# Minibinder variants against a bacterial glycolipid-binding domain-containing protein

Target sequence: MVATALWRRLDTPGHDACRLEQCGSGWRIEGTAVFRRKEGPASIAYRVECGADWKTVRGDVRGFLGSRPIEYLIVRQGTEWTLNGEVVHGLDHLVDLDLGFTPATNLQQLRRVPIAQGCAAHIAVAWLDAETGELTELDQRYARRGETTFWYEAPSARYEGLLELAPDGFIQHYPTLWKAEQ

Starting minibinder, 66 residues: QKEREFKATVRNPAGIVAKELTSSQVKGVVIPEIYADRVEFFNKDGKVIHKLPKDPDDSVRVDIVN

The site on the target, a glycolipid-binding domain-containing protein, comprised strand residues G118 to H122 and R141, with loop residues K55, V113, P114, A116 and Q117. The binder's third strand paired with it through backbone hydrogen bonds to target A120 and H122, while side chains from its third and sixth strands gathered around target C119. All structures and binding effects described here were computed, not measured.

## Side chains around target G118 and C119

Summary for V30->S: a large predicted setback against the starting design. Binder V30, in the third strand, had only grazed target G118, and the serine variant could not be placed reliably. So slight a contact hardly explained the loss, though valine favors strands more than serine does and may have supported the binder's fold.

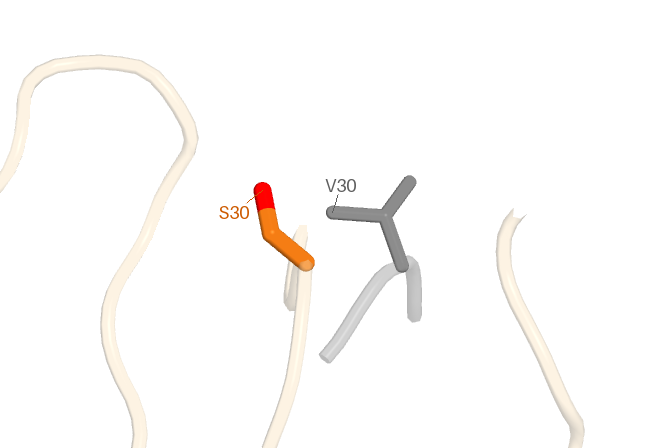
V30->S, with no target residue near enough to draw; close-ups show the old side chain in gray, the new one in orange and target residues in blue. Throughout, dashed lines are the polar contacts of just the one model drawn; the text goes by what most predictions agree on, which may be fewer bonds.

For the V62->I variant, predicted affinity fell sharply relative to the running best, still the starting design. Binder V62, in the sixth strand, had rested against target C119, whereas isoleucine left the binding mode uncertain. Both are branched and hydrophobic, which suggested there was little room for an extra carbon.

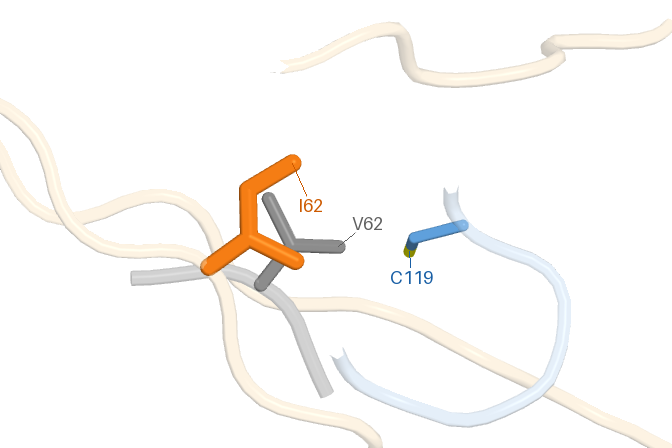
V62->I beside target C119.

Once I31->W was introduced, the binder was predicted to bind much more weakly. Binder I31 had packed against target C119 from the third strand, and no dependable complex emerged with tryptophan. The broad indole ring was probably too bulky for a spot so close to the paired backbones.

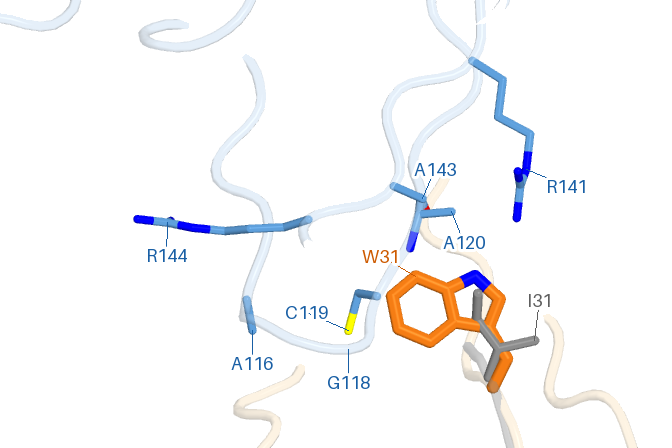
I31->W laid onto the earlier design's pose, with target residues including G118, C119, A120 and R141.

Summary for I31->M: a predicted setback, though a smaller one. The contact between binder I31 and target C119 again gave way to an uncertain placement. Flexible methionine may have been easier to accommodate than tryptophan, while still lacking isoleucine's compact, strand-favoring shape.

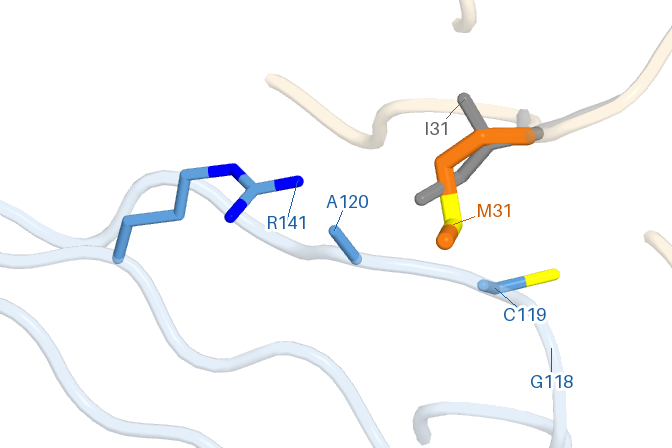
I31->M with target G118, C119, A120 and R141.

For the I64->E variant, computed affinity fell below that of the running best. Binder I64, in the sixth strand, had covered target A116 and C119, and the glutamate variant found no convincing position. A carboxylate would likely pay to shed its water against these nonpolar side chains.

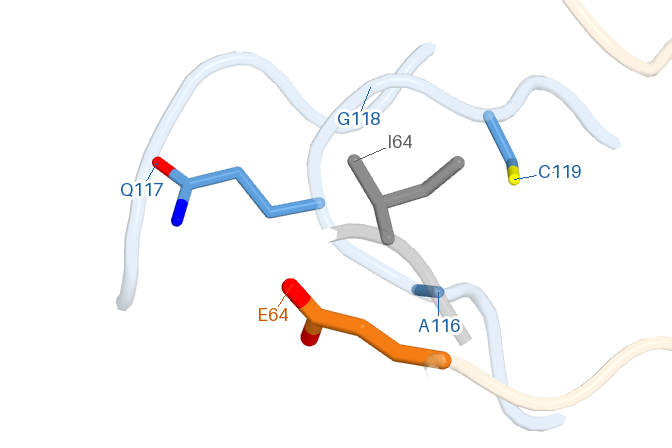
I64->E with target A116, Q117, G118 and C119.

## The third strand near target H122

Once Y35->E was introduced, modelled binding became far weaker. Binder Y35 had leaned on target H122, but with glutamate the arrangement of the complex was unresolved. An aromatic ring offers histidine a broad packing surface, which a negative charge apparently could not replace.

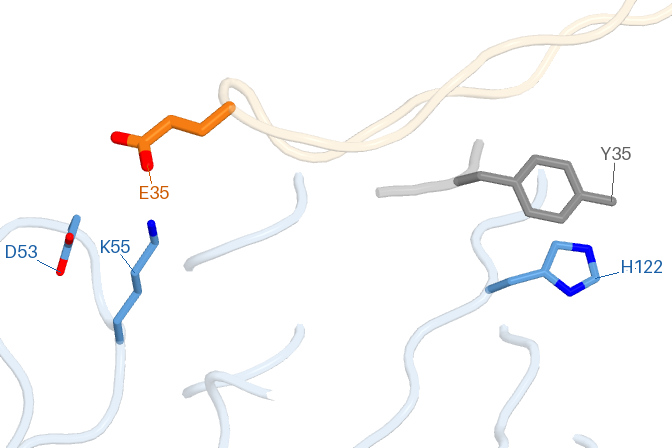
Y35->E laid onto the earlier design's pose, with target D53, K55 and H122.

Summary for E33->Q + I34->T: a large predicted setback. Binder E33 had formed a salt bridge with target R141, and had both packed against and hydrogen-bonded to target H122. Binder I34 had touched target A121 while its backbone bonded to target A120 and H122. The variant had no trustworthy placement. Glutamine removed a charge and threonine reduced hydrophobic surface, so either or both could have been responsible.

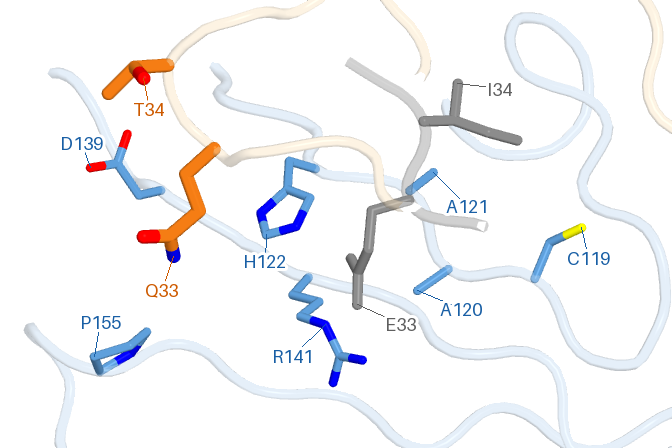
E33->Q + I34->T laid onto the earlier design's pose, with target residues including A120, A121, H122 and R141.

## Along the sixth and third strands

For the R61->V variant, predicted affinity rose greatly, and this design became the running best. Neither arginine nor valine at this sixth-strand position kept a steady contact with the target, so contacts did not explain the gain. Valine's preference for strands may have steadied the segment carrying binder V62 and I64.

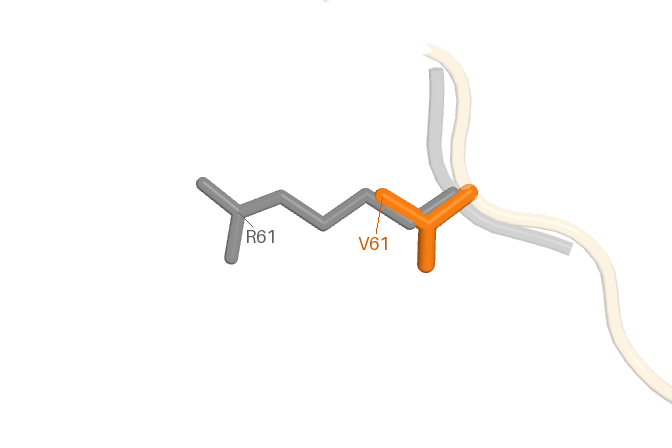
R61->V, with no target residue near enough to draw.

Once I34->L was added to the R61->V design, the binder was expected to bind far more weakly. Binder I34 had supplied backbone bonds to target A120 and H122 and packing against target A121, none of which could be confirmed with leucine. The two side chains are isomers, so the result pointed to shape: branching next to the backbone may have suited this paired strand.

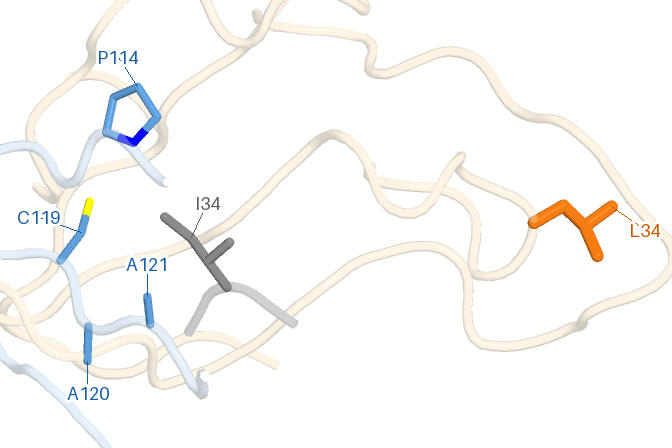
I34->L laid onto the earlier design's pose, with target P114, C119, A120 and A121.

Summary for V62->I, now alongside R61->V: again a large predicted setback. Binder V62 had packed against target C119, and isoleucine once more yielded no reliable complex. The apparent size limit persisted despite the altered neighbor.

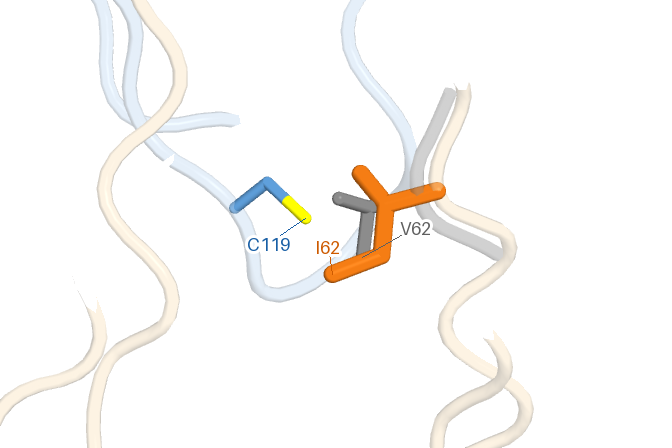
V62->I laid onto the earlier design's pose, beside target C119.

For the E33->N variant, modelled affinity dropped far below that of the running best. Binder E33 had engaged target H122 and R141, while the asparagine variant could not be positioned with confidence. Being shorter and neutral, asparagine could not form the salt bridge and may have fallen short of the histidine too.

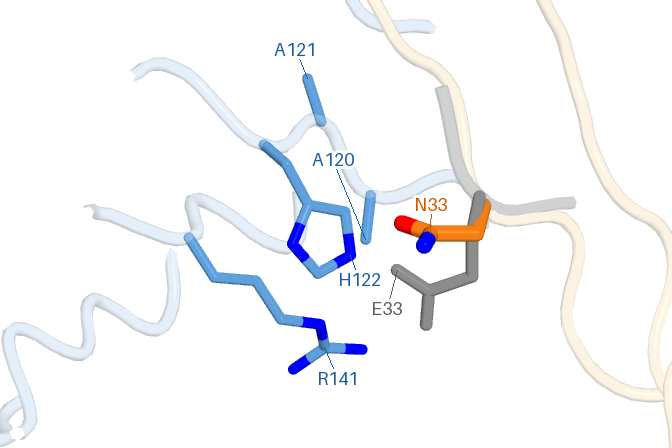
E33->N laid onto the earlier design's pose, with target A120, A121, H122 and R141.

## Binder loops around the interface

Once I16->E + V65->L was introduced, predicted binding tightened, and both changes joined R61->V in the running best. Neither loop position held a lasting target contact before or after. An effect on the binder's own fold or surface was possible, but the contacts gave no explanation, and neither change was tested alone.

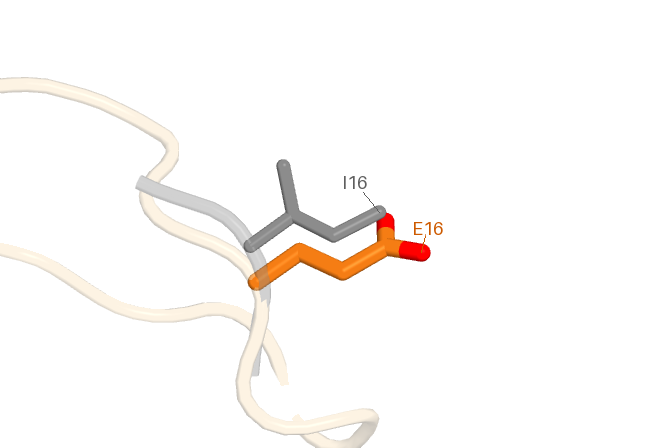
I16->E, one of the paired changes, with no target residue near enough to draw.

Summary for R4->T: a large predicted setback. This binder loop position only brushed target G118 with either side chain, but packing shifted elsewhere. Binder V62 lost target C119, and binder I64, which in the running best lay against target Q117 and G118, exchanged them for target A116. Arginine may have helped indirectly to hold the sixth strand in place.

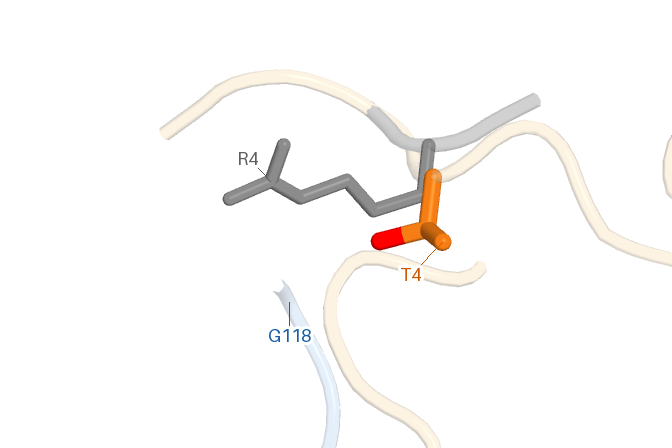
R4->T near target G118.

For the D58->N variant, computed affinity rose, and the change was carried into the running best. This binder loop residue had no persistent target contact in either form, so any benefit of removing its charge was presumably indirect. Binder E33 gained packing against target A120, while binder I64 lost target Q117 and G118. Those lost contacts thus seemed dispensable, and a less likely cause of the R4->T result.

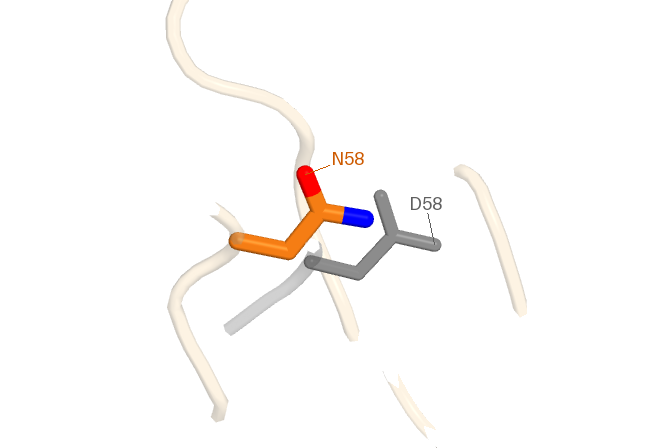
D58->N with the old binder laid onto the new pose and no target residue near enough to draw.

## The paired backbones

Once P32->L + I34->M was introduced, predicted binding became far weaker than for the running best. Binder L32 kept proline's packing against target C119 and its backbone bond to target A120. Binder M34 kept the backbone bonds and the contact with target A121, and also reached target I115. However, binder I31 lost target C119 and binder E33 lost target A120. The longer side chains may have displaced their neighbors, though neither change could be singled out.

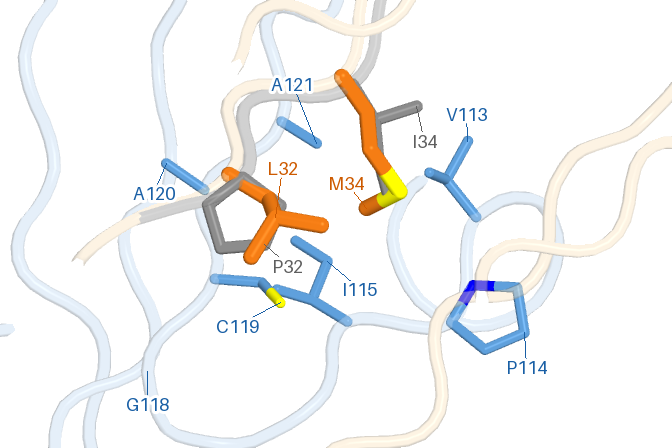
P32->L + I34->M with target residues including I115, C119, A120 and A121.

## The whole interface

The best design carried I16->E + D58->N + R61->V + V65->L. It was predicted to bind far better than the start, and its interface was modelled with confidence.

Final sequence: QKEREFKATVRNPAGEVAKELTSSQVKGVVIPEIYADRVEFFNKDGKVIHKLPKDPDNSVVVDILN

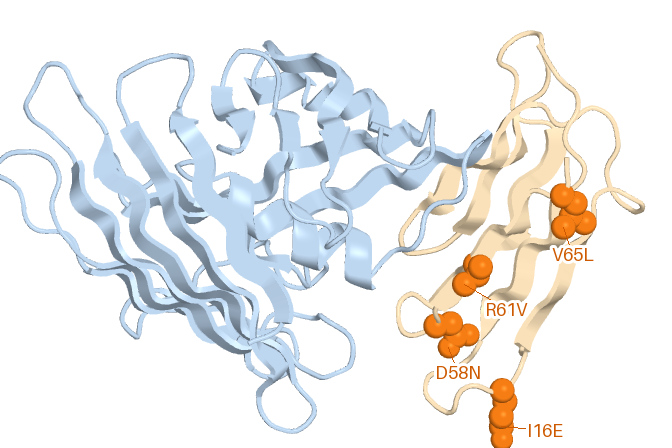
The final complex, with the target in pale blue, the binder in pale orange and side chains that differ from the start as orange spheres.

The predictions favored a binder strand paired with target A120 and H122 through the backbones of binder P32 and I34, with isoleucine at 34 packing against target A121. Around target C119, they favored compact hydrophobic side chains: binder I31, P32, V62 and I64. Farther along, they favored glutamate at binder position 33, reaching target R141 and H122, and tyrosine at 35, which in the final model both packed against and hydrogen-bonded to that histidine.

They disfavored added bulk or altered branching at binder positions 31, 34 and 62, glutamate at 35 or 64, a short neutral residue at 33, and small polar replacements for binder V30 or R4. Every predicted gain came from positions without steady target contact, which argued for preserving the contacting side chains and varying the scaffold around them.